Designing a minibinder against Machinavirus ParB

The surface covered by the binder combines strands, adjoining loops and a helical stretch of the target, with hydrophobic side chains lying among charged ones. The target is the chromosome partitioning protein ParB from Machinavirus, possibly just one domain of it, and the binder is a 66-residue, three-helix protein. Every structure and every change in binding described here comes from computation, not from measurement.

Target sequence: MGTYREGPESTVTHRSHDYSVDALLDIAERHSLVQIPVSRIEWILNETTLDDERVKNADTDYPIIVLHEGSLYIVLDGAHRLAKAVAEGRDTIAAKILVPANLPKPVR

Starting binder: SDEVDALRDRVNAVPGKHDPHDPMIRILRRIIAIRRAGDSPENRARIQRLAARLRRLVDRAEARMQ

A model of the two together, with the target as the first chain:
């Protein structure tokens, strides 16, 4: 059994703070899986340049993580999965929905 | 920036229905998406212009609450 070194932790920025995606996934485990309309969350992709190969290979059955803050639904994890769902013309995508109180301690 | 975060808080505090087609929500969404796309002088300038438009809309909405 070889020794494995993990690469840098994936993070997402929200309100000038960086959050660990691993920490978000841990918290989201306790949340119900829901189907959310793509129309409520696809706006985040309007300015996003994504890797086309990663979009093509994304698993849209794996839930994205969404923050519900005020009147906004904001993708915290799963932008390539969302982009694939949009490209396929899907009406909904599987998600775990968090509120601001659920956010873990930021890493920066 | 602190300014965008403060404007977001003010938008969320305006009572009433904030649907996806509300001009304040549409502008805020654009700002957030541009910030996620990357930090550049061009994107900072775009955000400053959008924030100015958003501020005017929020000011008007808050004035109507009086």
């Amino acid at each position: 059994m070889g020794t494995y070194r993990e690469g840098p932790e994936s993070t997402v920025t929200h309100r000038s703070h960086d959050y660990s995606v691993d920490a978000l996934l841990d918290i989201a485990e306790r949340h119900s899986l829901v189907q959310i309309p793509v129309s409520r969350i696809e706006w985040i992709l309007n300015e996003t340049t994504l890797d086309d190969e990663r979009v093509k290979n994304a698993d849209t059955d794996y839930p994205i993580i969404v923050l519900h803050e005020g009147s906004l639904y904001i993708v915290l994890d799963g932008a390539h999965r969302l982009a694939k769902a949009v490209a396929e013309g899907r009406d909904t995508i599987a998600a775990k929905i968090l509120v601001p109180a659920n956010l873990p301690k930021p890493v920066r | 920036s602190d300014e965008v975060d403060a404007l977001r808080d003010r938008v969320n505090a305006v009572p009433g229905k904030h649907d996806p087609h509300d001009p304040m929500i549409r502008i805020l969404r654009r700002i957030i998406a541009i910030r996620r796309a990357g930090d550049s002088p061009e994107n900072r300038a775009r955000i400053q212009r959008l924030a100015a438009r958003l501020r005017r809309l929020v000011d008007r909405a808050e004035a109507r609450m009086q």

Each variant makes one substitution in the binder and is compared with the baseline, the best design up to that point.

1. Does N12->V weaken the interaction between binder and target? Yes, the predicted interaction is weaker, so the baseline stays. N12, in the binder's first helix, only grazes the target's R15, E69, G70 and S71. With valine, the complex cannot be modelled with confidence. This short, branched side chain may give up polarity without reaching far enough to pack.

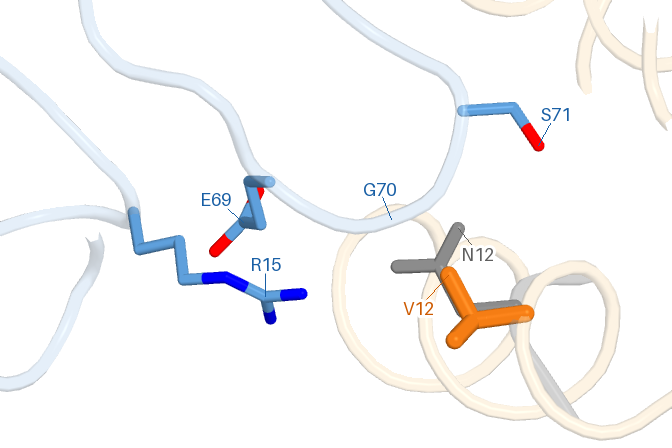
N12->V, laid onto the earlier pose near target R15, E69, G70 and S71, with the old side chain gray, the new one orange and target residues blue. Only one of the repeated predictions is pictured each time, with dashes for its possible hydrogen bonds; the text follows the consensus of the predictions, so the two can differ.

2. Does R46->Y tend to improve or spoil binding? It is predicted to spoil it, and arginine is kept. From the binder's third helix, R46 forms a salt bridge with the target's E47. Neutral tyrosine cannot supply that charge pairing, which may be why the variant finds no dependable placement.

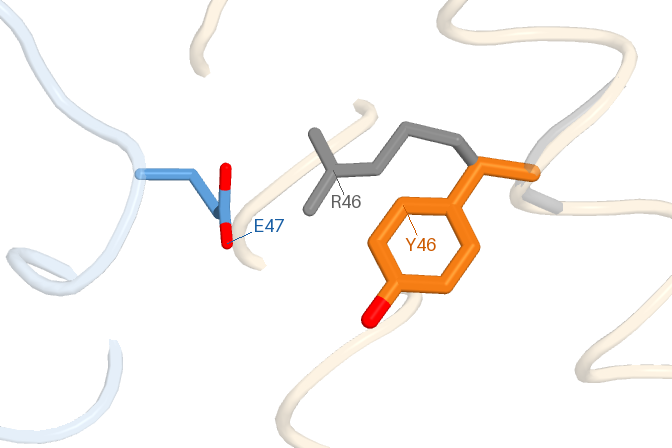
R46->Y, laid onto the earlier pose beside target E47.

3. Could A33->L give the binder a tighter hold? No, the modelled hold is looser, and alanine stays. A33, in the binder's second helix, rests against the target's E47. The leucine variant has no clear binding arrangement, so one can only infer that there is too little room for a larger side chain.

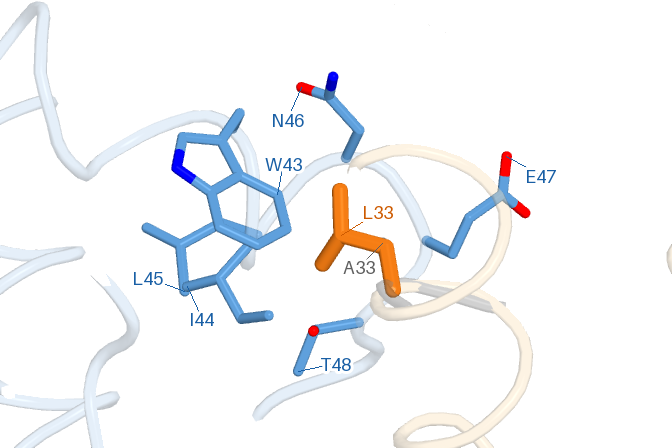
A33->L, laid onto the earlier pose beside the target stretch from W43 to T48.

4. Suppose R29->Q is swapped in. Is that an upgrade? Yes, a predicted upgrade, and it becomes the baseline. R29, in the second helix, lies against the target's W43 and hydrogen-bonds to the backbone of target R40, but also sits near that residue's positive charge. Glutamine gives up the hydrogen bond, keeps W43 and adds contact with target L72. Relief from repulsion and the added packing probably outweigh the loss.

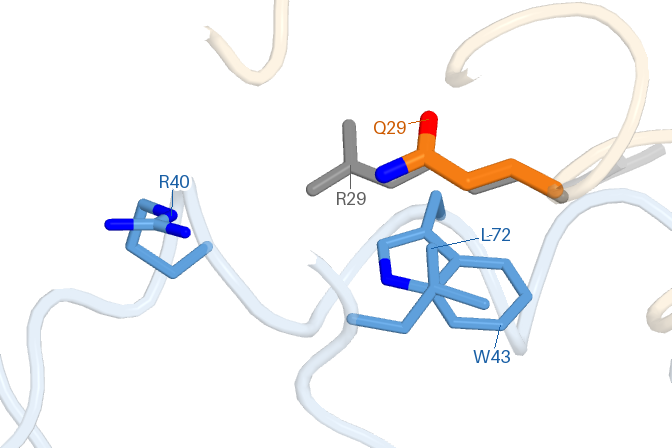
R29->Q with target R40, W43 and L72.

5. How does P41->A change the binder's engagement with the target? Computed engagement is about the same, and the substitution is not carried forward. Neither proline nor alanine at this third-helix position touches the target consistently, which fits the lack of effect.

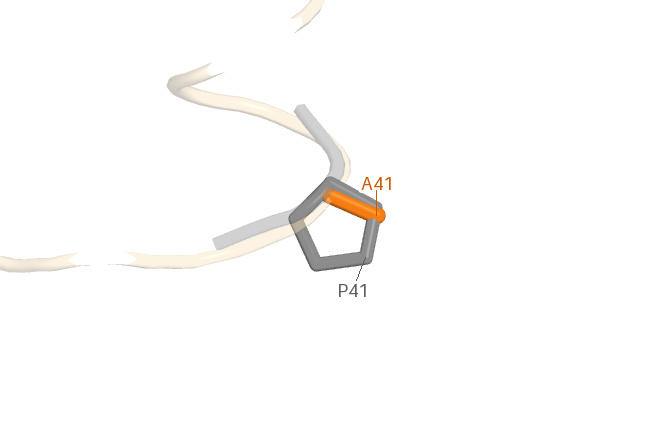
P41->A, with no target residue close enough to be drawn.

6. Following Q29->E, how does the binder compare with the baseline? It is expected to bind far worse, so glutamine remains. Q29 nestles against the target's W43 and L72, whereas glutamate leaves the complex without a trustworthy model. The side chains are nearly the same shape, pointing to the cost of charge beside a hydrophobic patch. Here the neutral residue outperforms both the positive and the negative one.

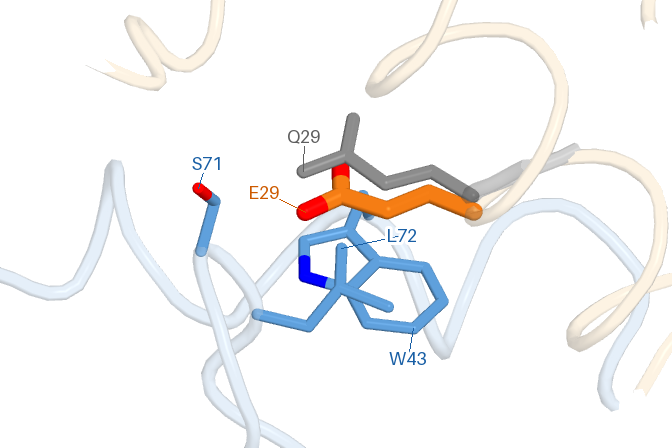
Q29->E, laid onto the earlier pose near target W43, S71 and L72.

7. Does R36->Q weaken the interaction? No, the predicted interaction tightens greatly, making this the new baseline. R36, in the second helix, contacts the target's I44 and hydrogen-bonds to the backbone of its V75. Glutamine does the same and also packs against target V12. Elsewhere, binder D5 and R35 gain hydrogen bonds to the backbones of target S16 and R15, respectively, and binder A33 meets target W43, while binder I25 leaves target S71. A smaller, uncharged side chain plausibly fits this hydrophobic spot better and lets the whole binder settle.

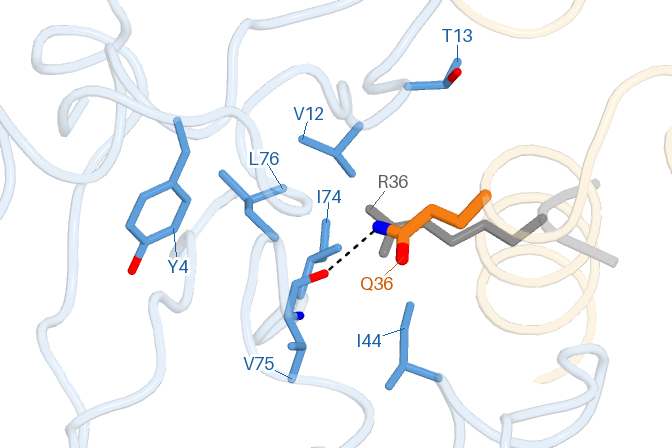
R36->Q among target residues including V12, I44 and V75.

8. Is D9->N likely to improve or spoil binding? It spoils predicted binding badly and is dropped. The salt bridge from D9, in the first helix, to the target's R15 becomes a neutral hydrogen bond. Binder D5 takes up a salt bridge with R15 but loses its hydrogen bonds to target S16, and binder R35 lets go of the R15 backbone. The charge on D9 appears to hold this network in place.

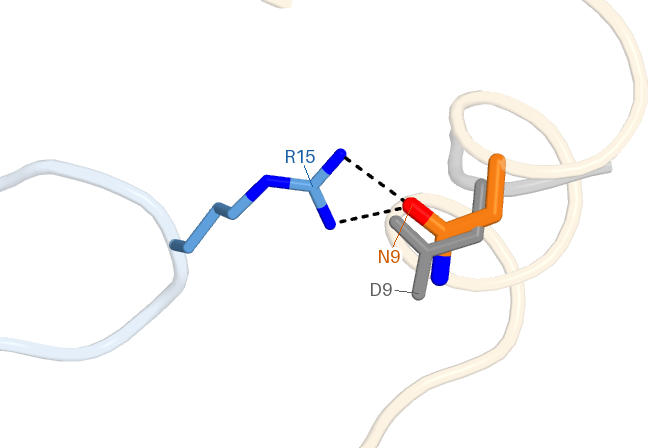
D9->N with target R15.

9. Could I34->D tighten the binder's hold? No, the computed hold is much looser, and isoleucine stays. I34, in the second helix, leans on the target's E47, while the aspartate variant cannot be placed reliably. Aspartate removes hydrophobic bulk and would put a negative charge beside another, and either could contribute.

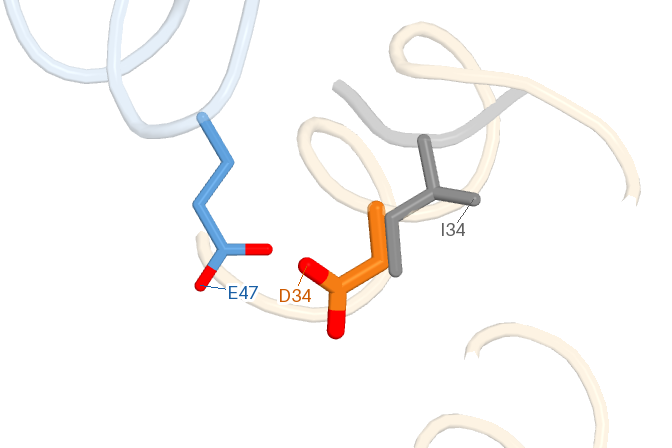
I34->D with target E47.

10. Suppose I34->V is made instead. Is that an upgrade? No, it is a predicted downgrade, and the baseline stands. Valine touches the target's E47 just as isoleucine does, so the contacts do not explain the loss. Together with aspartate, it suggests that this position benefits from isoleucine's full bulk.

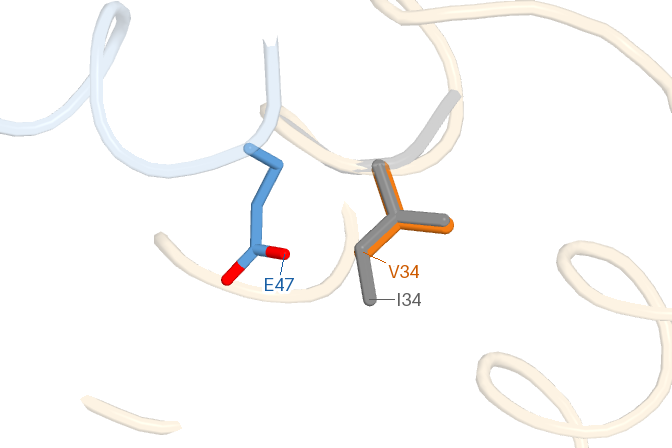
I34->V with target E47.

11. How does N12->L change engagement with the target? It strengthens modelled engagement and joins the baseline. Where asparagine merely brushes the target, leucine packs against its E69 and L72. Binder R30 also gains a salt bridge with target E47, while binder Q29 loses touch with L72. Leucine is longer than valine and better suited to a helix, which may explain their opposite results, although valine was tried in an earlier baseline.

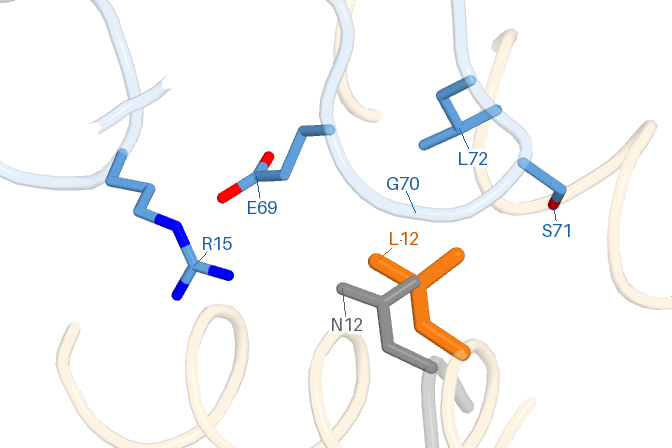
N12->L with target R15, E69, G70, S71 and L72.

12. After L12->Y, how does the binder compare with the baseline? Its predicted binding is far worse, so leucine is retained. Leucine's fit against the target's E69 and L72 gives way to a complex of uncertain arrangement. The aromatic ring may be too large for a space that valine underfills.

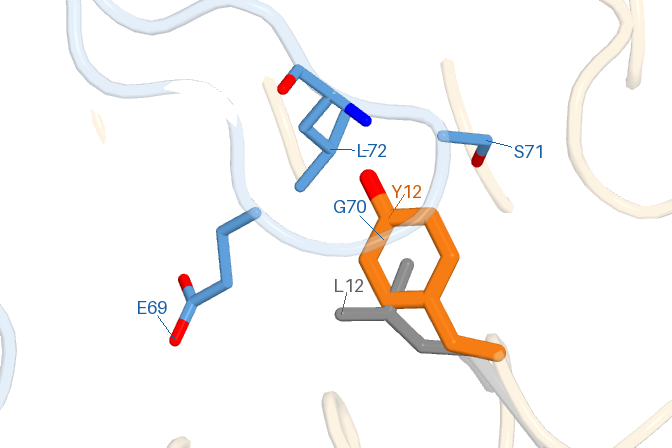
L12->Y, laid onto the earlier pose near target E69, G70, S71 and L72.

13. Does Q36->Y weaken the interaction? Yes, the computed interaction weakens, and glutamine stays. Tyrosine keeps the target's I44 and reaches its A79, and binder Q29 regains target L72. However, position 36 loses its packing with target V12, its hydrogen bond to the V75 backbone and a backbone-to-backbone hydrogen bond with target G2. Like arginine, tyrosine seems too bulky to sit as glutamine does.

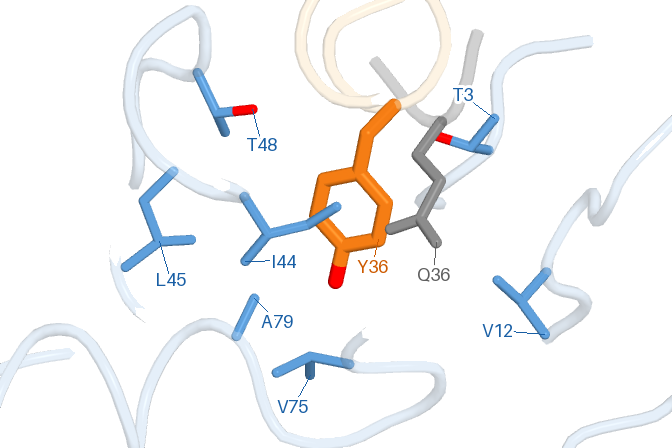
Q36->Y among target residues including V12, I44, V75 and A79.

14. Does R8->Q tend to improve or spoil binding? It is predicted to improve it and is adopted into the baseline. R8, in the first helix, forms a salt bridge with the target's E69 but lies against the equally positive target R15. Glutamine keeps the R15 packing and hydrogen-bonds to E69. Removing the repulsion seems worth the salt bridge, even though binder D9 now sits near the like charge of E69.

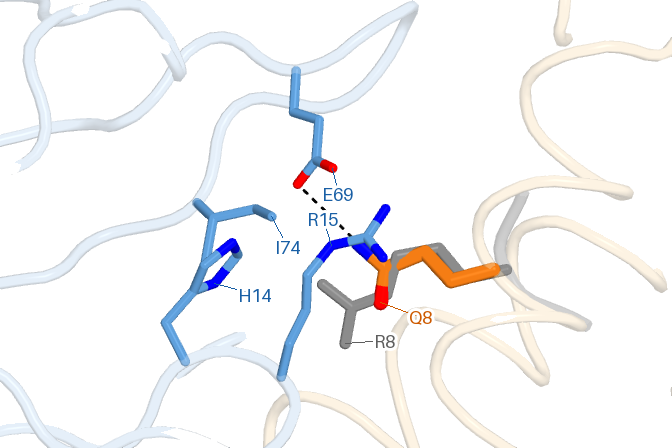
R8->Q with target H14, R15, E69 and I74.

15. Could D2->N give the binder a tighter hold? No, the expected hold stays similar, and the baseline is unchanged. At the start of the first helix, both aspartate and asparagine only skim the target's S16, so charge there probably matters little.

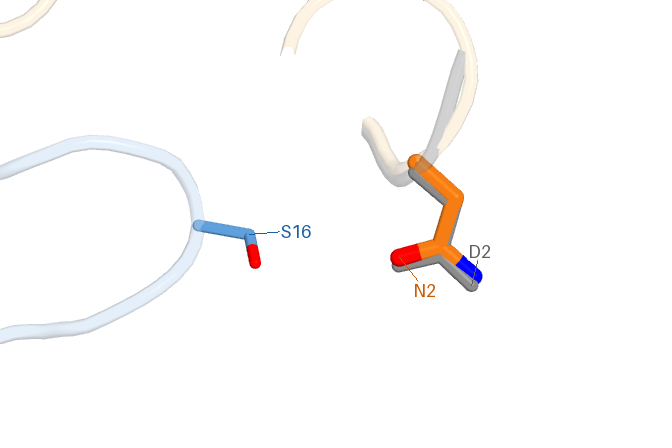
D2->N with target S16.

16. Suppose Q8->D is swapped in. Is that an upgrade? No, the prediction is a downgrade, so glutamine is kept. Aspartate still packs against the target's R15 and gains a salt bridge to it, but trades the hydrogen bond to target E69 for repulsion. Binder D9 is no longer close to E69, which evidently does not compensate. Between oppositely charged neighbors, either charge at position 8 appears to conflict with one of them.

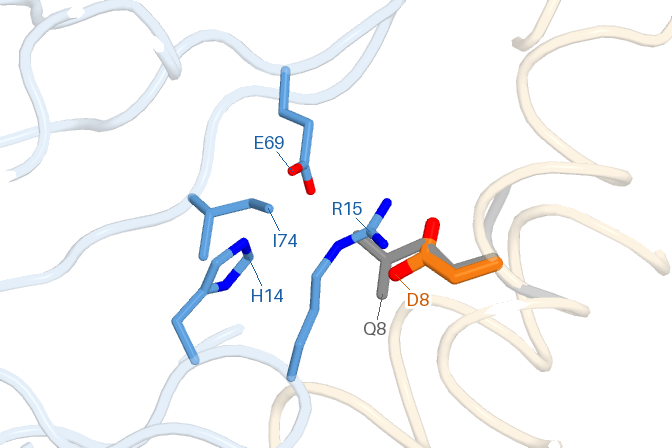
Q8->D with target H14, R15, E69 and I74.

17. How does D9->Q change the binder's engagement? It sharply weakens predicted engagement and is discarded. D9 pairs with the target's R15 despite the nearby negative charge of target E69, and with glutamine no convincing complex emerges. Both neutral amides do poorly here, suggesting that the salt bridge is what counts.

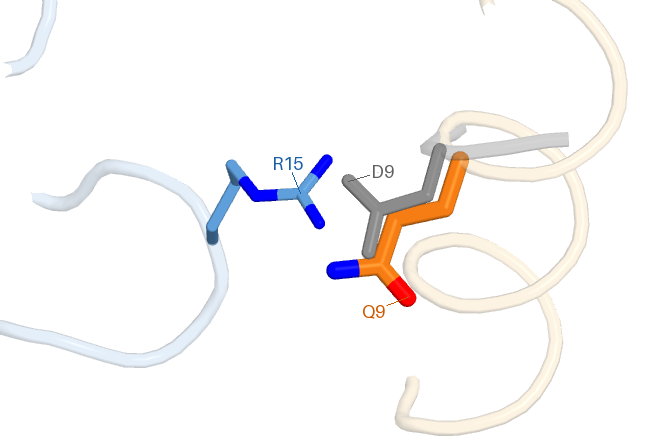
D9->Q with target R15.

The best design overall carries R8->Q, N12->L, R29->Q and R36->Q. It is predicted to bind far better than the starting binder, and its interface is modelled with confidence.

Final binder: SDEVDALQDRVLAVPGKHDPHDPMIRILQRIIAIRQAGDSPENRARIQRLAARLRRLVDRAEARMQ

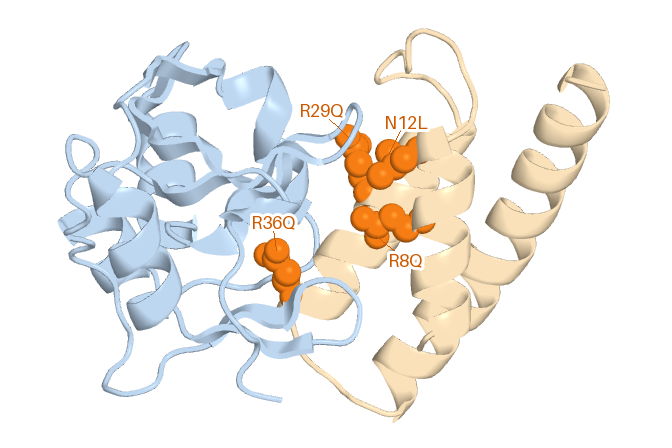
The whole final complex, with the target pale blue, the binder pale orange and side chains that differ from the start as orange spheres.

What does this target want from a binder? The predictions favor opposite charges at two places: binder D9 against target R15, and binder R46 against target E47. Binder D5, R35 and R30 support those regions in the model, though they were never varied.

They favor neutral glutamine at binder position 8, between target R15 and E69, at position 29, against target W43, and above all at position 36, where it reaches the target's V75 backbone beside V12 and I44. Hydrophobic residues do best when sized to fit: leucine at binder position 12, alanine at 33 and isoleucine at 34.

The changes to avoid, by these predictions, are neutralizing binder positions 9 or 46, placing charge at 8 or 29, returning arginine to 36, putting tyrosine at 12 or 36 or valine at 12, enlarging 33, and shrinking or acidifying 34. The substitutions tried at peripheral positions 2 and 41 make little computed difference.